Shaping a minibinder for a Protochlamydia glyoxalase family protein

How can a small helical protein cover a site where greasy side chains lie among polar and charged ones, without stranding groups that need water or a hydrogen-bond partner? That is the problem for a 65-residue minibinder aimed at a Glyoxalase/Bleomycin resistance protein/Dioxygenase family protein from Protochlamydia. Every structure and binding outcome here comes from prediction, not measurement.

Target sequence: MFNSSMSHLILFVNNPEESAAFYAGLFGYQPVERSPTFVLFALPNGVMLGLWSKHTARPSVQVLGGGTEMCFAEESDDRVDALFHQWQDLGIPMTLAPVAMDGMSRTFVALDPDGHRIRIFCMEKEA

Starting binder: SRRTVEELMERAARKYGEEFGLDKEEIKRRFRKIRRRVGDPPLEMILRIVLLHEDFFLDLMKKYR

Here is the predicted structure of the unmutated complex.
């Protein structure tokens, strides 16, 4: 009936070229296509990340970030901490510094240029 | 699939060729340039997005002149 295999996620952004630079820096690779109004990244798991200009979005959008998170798992607490320091050195804003919470042994949350949340986390191991 | 990419390319060329008075074969030629760079799976997604976002279409036509 309904195909729940997500093909892509779209973030509405003020400036797709600026957001492309931000995410290319985070991911370590370039988008598969970019333009002034839309940018497309191919994530390693096959899902596409789209960055769509709020100025051309249809239907129009009223708000940007703050209502969702993209979550990326890391293999260890040390990896989470290393990414936090690396991103902090790049000047990336953080809304949560590394902490244990809610079944995650280590997690932090960064913000992109439009306030979209990016969570890096490591799950607690079973005792 | 290649068949799906060809169908979407034809749809984009028809839609925007009619809408903007553009040569349909030139539109397809420009998408084939993208195909060479990114391959079929990414081009399929680009075409689906382009069909819903005319500004993205126009940007790509300019970029791949």
């Amino acid at each position: 009936m309904f195909n729940s295999s997500m093909s892509h996620l779209i973030l509405f952004v003020n400036n797709p070229e600026e957001s492309a630079a931000f995410y290319a820096g985070l991911f370590g690779y370039q988008p598969v296509e970019r333009s002034p109004t839309f940018v497309l990244f191919a994530l390693p798991n096959g899902v596409m990340l789209g960055l769509w200009s709020k100025h051309t979005a249809r239907p129009s959008v009223q708000v940007l970030g703050g209502g969702t998170e993209m979550c990326f798992a890391e293999e260890s607490d040390d990896r989470v901490d290393a990414l936090f320091h690396q991103w902090q050195d790049l000047g990336i804003p953080m809304t949560l510094a590394p902490v244990a919470m809610d079944g995650m042994s280590r997690t932090f949350v960064a913000l992109d240029p439009d306030g979209h949340r990016i969570r890096i986390f490591c799950m607690e191991k079973e005792a | 699939s290649r068949r799906t990419v060809e169908e979407l390319m034809e749809r984009a060329a028809r839609k925007y060729g009619e809408e903007f008075g553009l040569d349909k074969e030139e539109i397809k030629r420009r998408f084939r340039k993208i195909r060479r760079r990114v391959g079929d799976p990414p081009l399929e997604m680009i075409l689906r997005i382009v069909l819903l976002h005319e500004d993205f279409f126009l940007d790509l036509m300019k970029k791949y002149r």

The starting binder, which has no reliably modelled placement on the target, is the first running best. Each variant is made from the running best and compared with it. Residues are the binder's unless called the target's.

1. Does I46->L + F56->Y + D59->S + L60->R, at positions with no established contacts, improve the fit to the target? No, predicted binding worsens. Neither design docks convincingly, so contacts cannot say why.

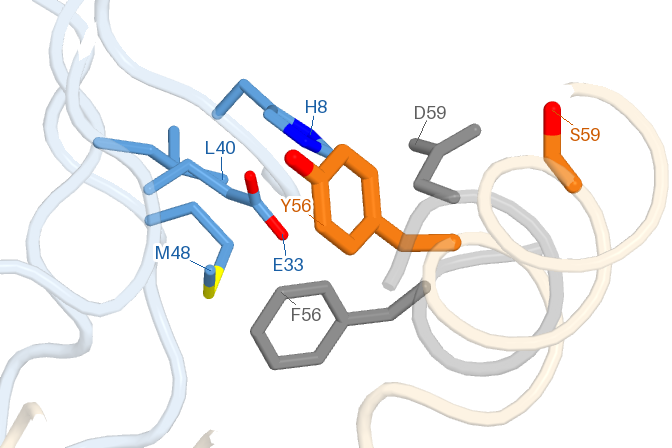
F56->Y and D59->S near target H8, E33, L40 and M48, with the old binder overlaid on the new pose, old side chains gray, new ones orange and target residues blue. Only one of the repeated predictions is pictured each time, with dashes for its possible hydrogen bonds; the text follows the consensus of the predictions, so the two can differ.

2. What is the expected effect of P42->L + D55->I, in helices 3 and 4 of the still unplaced binder? It is expected to diminish binding. The added hydrophobic groups bring no settled interface.

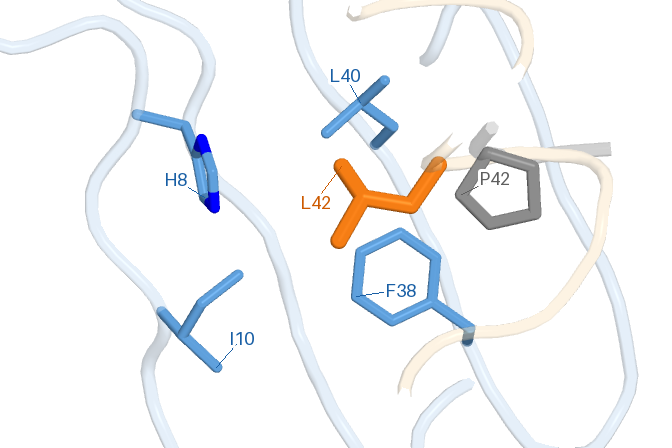
P42->L near target H8, I10, F38 and L40, old binder overlaid on the new pose.

3. Would R37->H + P42->I + F56->K + Y64->L, again with no known partners, be a gain or a loss? A predicted loss. Placement remains uncertain, and the start stays the running best.

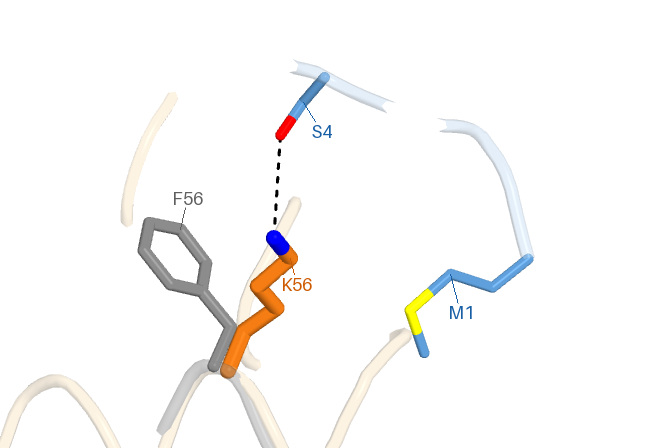
F56->K near target M1 and S4, old binder overlaid on the new pose.

4. Is I49->V + L52->V, shortening two helix 3 residues without defined contacts, likely to gain or lose affinity? It is predicted to gain, and becomes the running best. A clear interface appears, with V49 against target F38 and V52 grazing target W52. Smaller side chains may let the helix approach these rings, though neither mutation is tested alone.

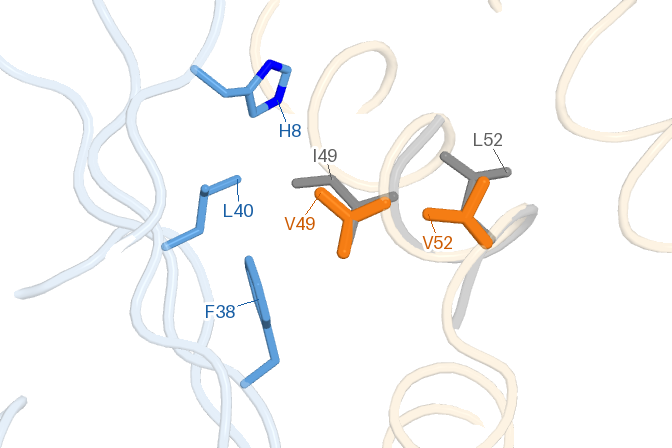
I49->V + L52->V near target H8, F38 and L40.

5. Is I46->V + V49->A + F56->L + L60->M worth pursuing, when I46 and L60 meet target E33, V49 meets target F38, and F56 covers target E33, S35 and F38? No, predicted binding is far worse. The docking becomes uncertain, perhaps because too much packing surface disappears at once.

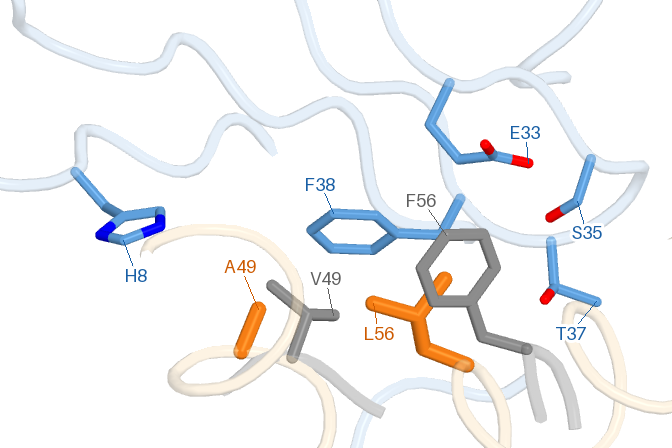
F56->L and V49->A near target H8, E33, S35, T37 and F38.

6. Would P41->S + H53->D + E54->P leave binding unaffected, given that only H53 has steady contacts, lying against target F38 and W52 and hydrogen-bonding to the latter? No, predicted binding rises, and all three carry forward. D53 hydrogen-bonds to target W52 and T56, S41 brushes target M48, and P54 has no steady partner. Packing shifts elsewhere too, with M45 moving from target M48 to I10. A carboxylate plausibly suits the indole and hydroxyl donors here, but its share is not isolated.

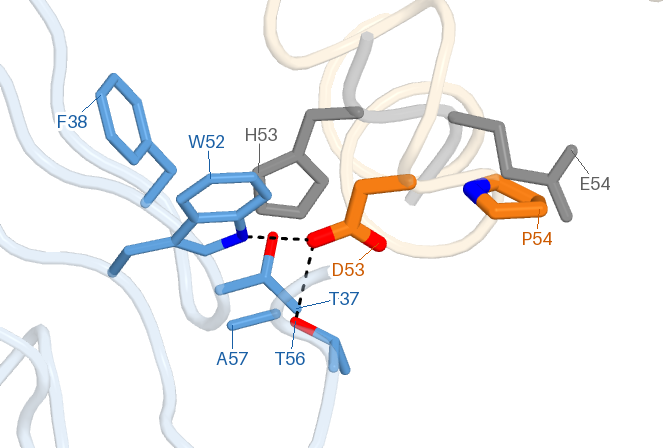
H53->D and E54->P near target T37, F38, W52, T56 and A57.

7. Does F56->V, replacing a ring that rests on target S35 and F38, improve complementarity? Yes, modelled binding improves, giving a new running best. V56 fits against target T37 and F38, while M45 regains target M48 and D59 leaves target S35. This lone mutation suggests that a compact branched group seats helix 4 better than a ring.

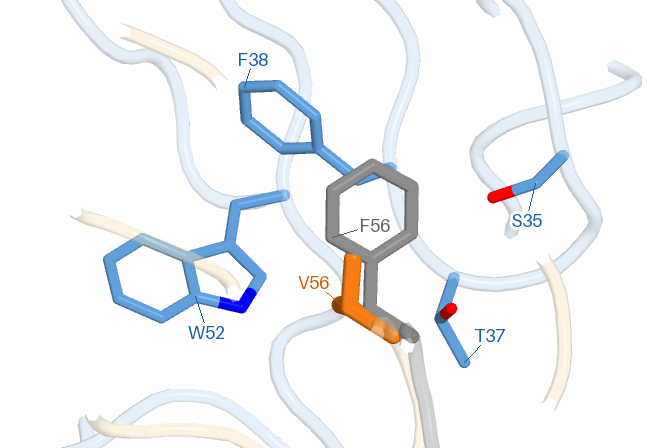
F56->V near target S35, T37, F38 and W52.

8. What should R37->H + V56->A + L60->M do, where R37 forms a salt bridge with target E33, L60 leans on that glutamate, and V56 meets target T37 and F38? It is expected to diminish binding sharply. M60 keeps its contact, but H37 only skims target V32 and A56 only skims target T37. Losing both the charge pair and the valine's packing probably contributes.

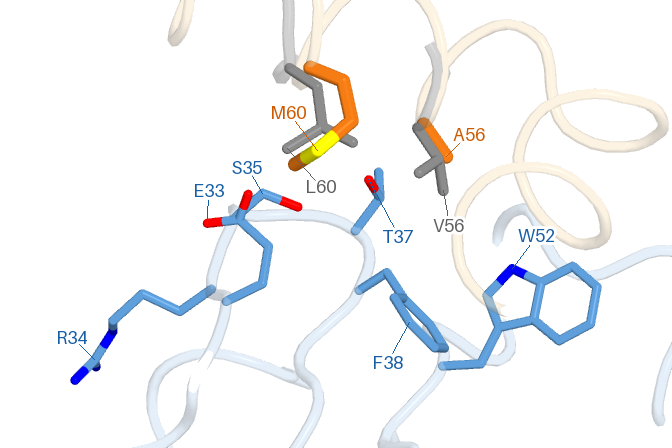
L60->M and V56->A near target E33, S35, T37 and F38.

9. Would R37->L + V52->Y + D55->T + L60->N be a gain or a loss, with R37 and L60 engaging target E33, V52 target W52, and D55 target T56? A large predicted loss. No dependable placement survives. Lost support around target E33 or crowding by tyrosine could be responsible.

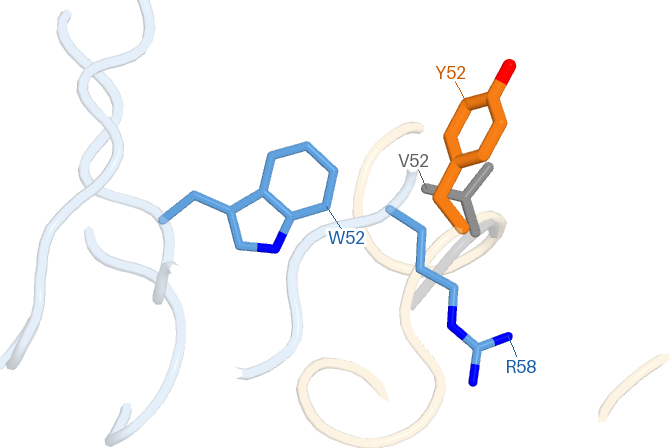
V52->Y near target W52 and R58.

10. Is I46->T + V56->Y + Y64->Q likely to gain or lose affinity, when I46 touches target E33 and L40, V56 touches target T37 and F38, and Y64 hydrogen-bonds to target E33? It is predicted to lose heavily, with no trustworthy docking. A ring returning to position 56 may hurt, as may polarity beside target L40.

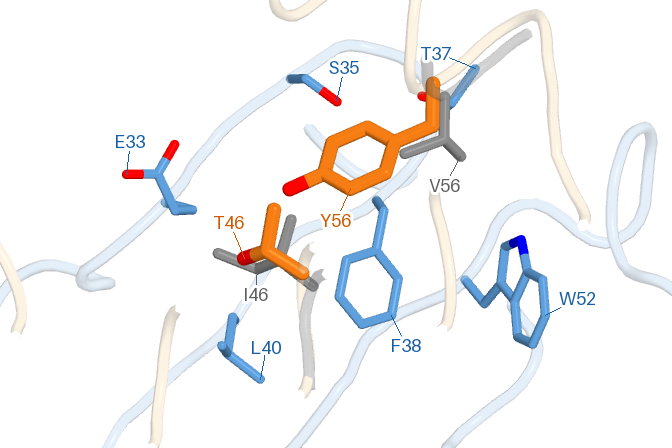
V56->Y and I46->T near target E33, T37, F38 and L40.

11. Is E18->K + I34->H worth pursuing, given that E18 has no steady target partner and I34 just reaches target E33? No, computed binding is far worse, and the placement becomes doubtful. Such sparse contacts do not explain the drop.

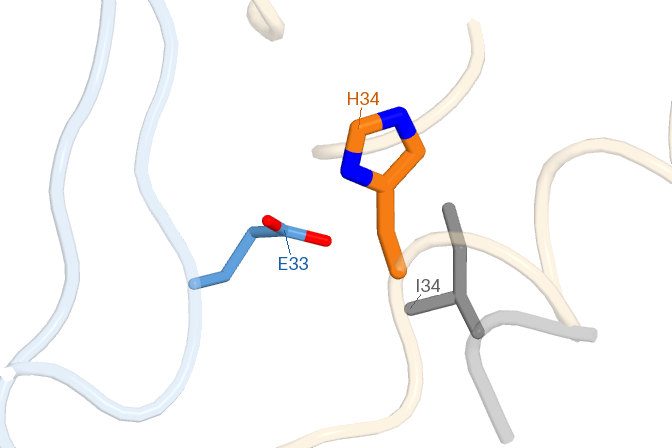
I34->H near target E33, with the variant overlaid on the earlier pose.

12. Would T4->V + E26->D + R48->N + D55->A leave binding unaffected, when only D55 steadily touches the target, at T56? No, predicted binding rises, and the set is kept. A55 still meets target T56, and the others stay off the interface. Removing a negative charge near D53 might help, but the contacts reveal no clear cause.

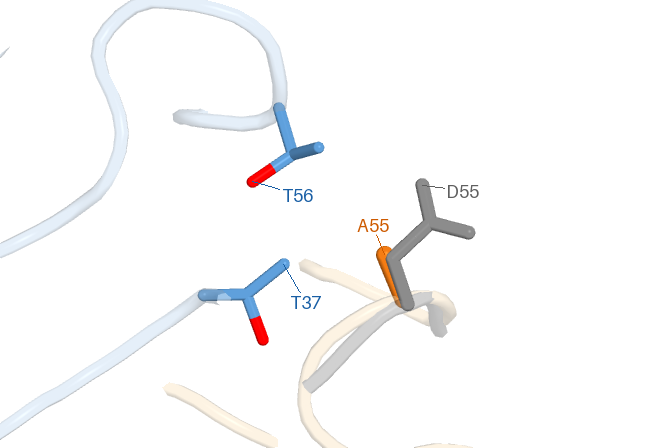
D55->A near target T37 and T56.

13. Does I34->H + D40->V + P42->A + L43->A improve the fit, where I34 grazes target E33, P42 rests on target M48, and the others lack steady contacts? Yes, predicted binding improves, and this becomes the running best. H34 hydrogen-bonds to target E33, and A42 lightly touches target V32, L40 and M48. I46 gains target F38, while V38 loses target V32. The new bond may help, yet the same histidine appears in variant 11, so the accompanying mutations or the background seem to matter.

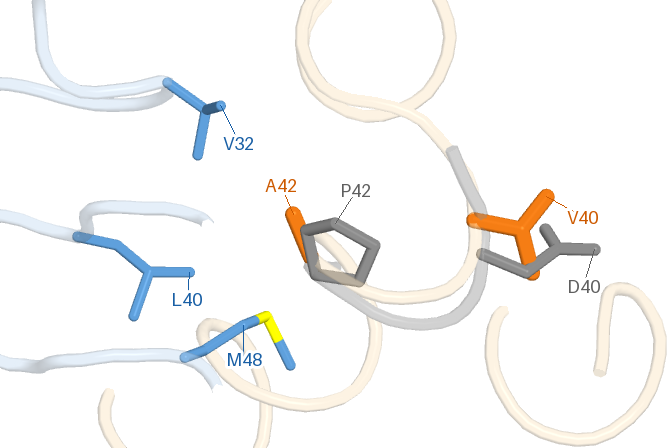
P42->A and D40->V near target V32, L40 and M48.

14. What is the expected effect of V49->A + D59->K, when V49 nestles against target F38 and W52, and D59 touches target P36 and hydrogen-bonds to the side chain and backbone of target T37? Much weaker predicted binding, without a credible placement. Alanine probably covers the rings poorly, and lysine cannot accept hydrogen bonds as aspartate does. Either could account for the loss.

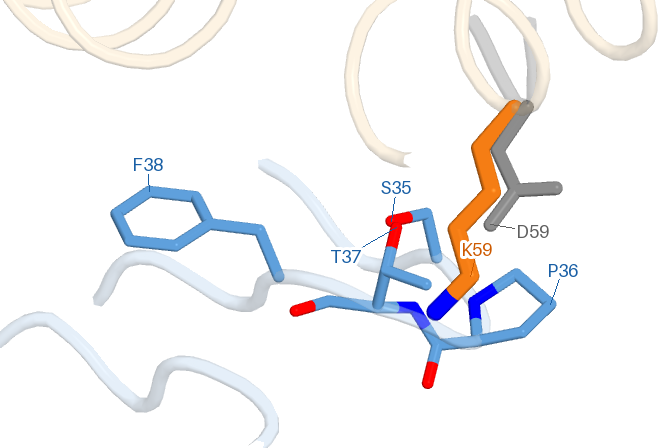
D59->K near target S35, P36, T37 and F38, with the variant overlaid on the earlier pose.

15. Would K24->E + R30->V, at helix 2 positions with no lasting target contact, be a gain or a loss? Neither, by prediction, so the running best stays. The new residues also miss the target, which likely explains the indifference.

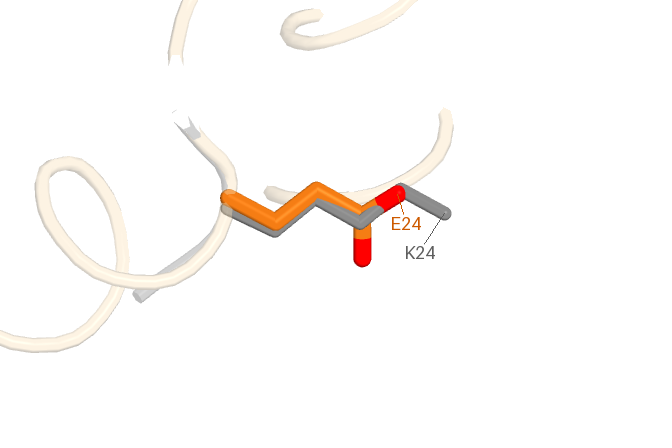
K24->E, with no target residue close enough to draw.

16. Is V38->I + M45->Y + K63->F likely to gain or lose affinity? V38 touches target E33, M45 spans target H8, I10, F38, L40 and M48, and K63 pairs with target E33 while hydrogen-bonding to the backbone of target R34. The variant is predicted to lose greatly, and its docking is unresolved. A rigid ring may fit the patch less well than flexible methionine, and phenylalanine cannot replace lysine's polar bonds.

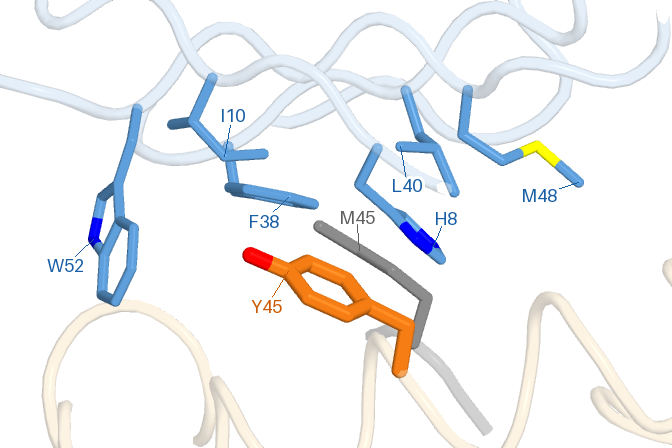
M45->Y near target H8, I10, F38, L40, M48 and W52.

17. Is V52->D, replacing a valine that lies against target W52, worth pursuing? Not for binding, which is predicted to stay about the same, so valine remains. D52 lightly touches target W52 and R58. The nearby positive charge may offset the reduced packing.

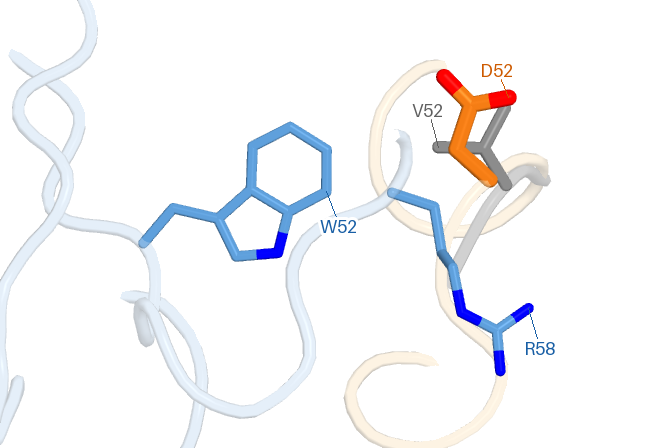
V52->D near target W52 and R58.

18. Would A42->L + D59->G + Y64->L leave binding unaffected, with A42 skimming target V32, L40 and M48, D59 hydrogen-bonding to target T37, and Y64 to target E33? No, predicted binding drops steeply, and no firm placement remains. Lost hydrogen bonds, a helix loosened by glycine and crowding at position 42 are all possible causes.

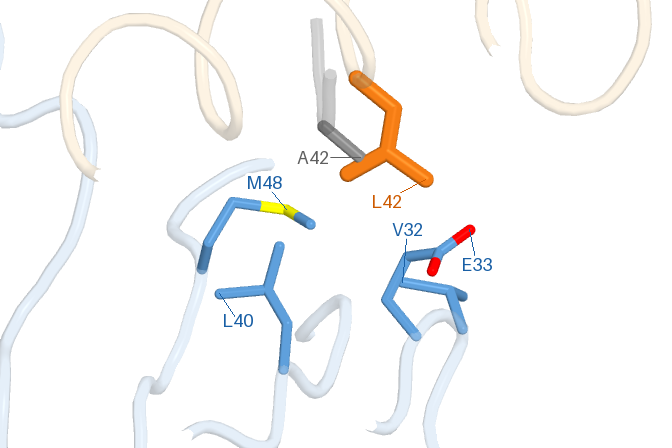
A42->L near target V32, E33, L40 and M48.

The overall best is variant 13, which accumulates the mutations of variants 4, 6, 7, 12 and 13. It has a confidently modelled interface and is predicted to bind far better than the start.

Final binder: SRRVVEELMERAARKYGEEFGLDKEDIKRRFRKHRRRVGVSAAEMILNVVLVDPAVFLDLMKKYR

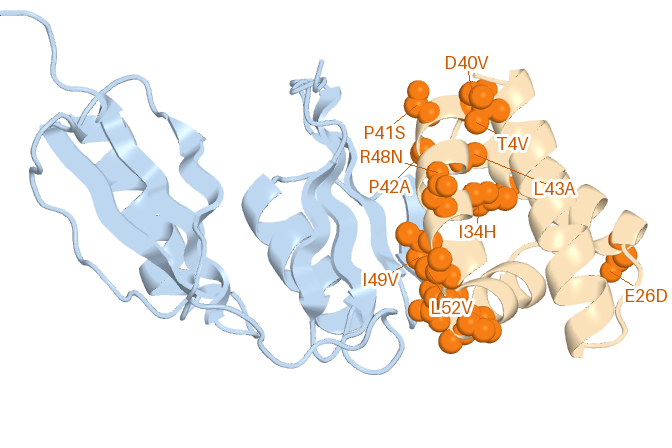
The final complex, with the target pale blue, the binder pale orange and side chains that differ from the start as orange spheres.

What does this target want from a binder? The predictions favor moderately sized aliphatic side chains over its strands: flexible M45 across target H8, I10, F38, L40 and M48, with I46, V49 and V56 gathered around target F38. Valine over phenylalanine at position 56 is the only gain traced to a single mutation, while position 52 tolerates either valine or aspartate.

Around that center, they favor matched polar groups: D53 bonding to target W52 and T56, D59 to target T37, and H34, K63 and Y64 offering donors or positive charge to target E33, with L60 packed alongside. On the evidence of combined mutations, they disfavor alanine at 49 or 56, tyrosine at 45 or 56, and stripping away the polar partners of target E33 and T37.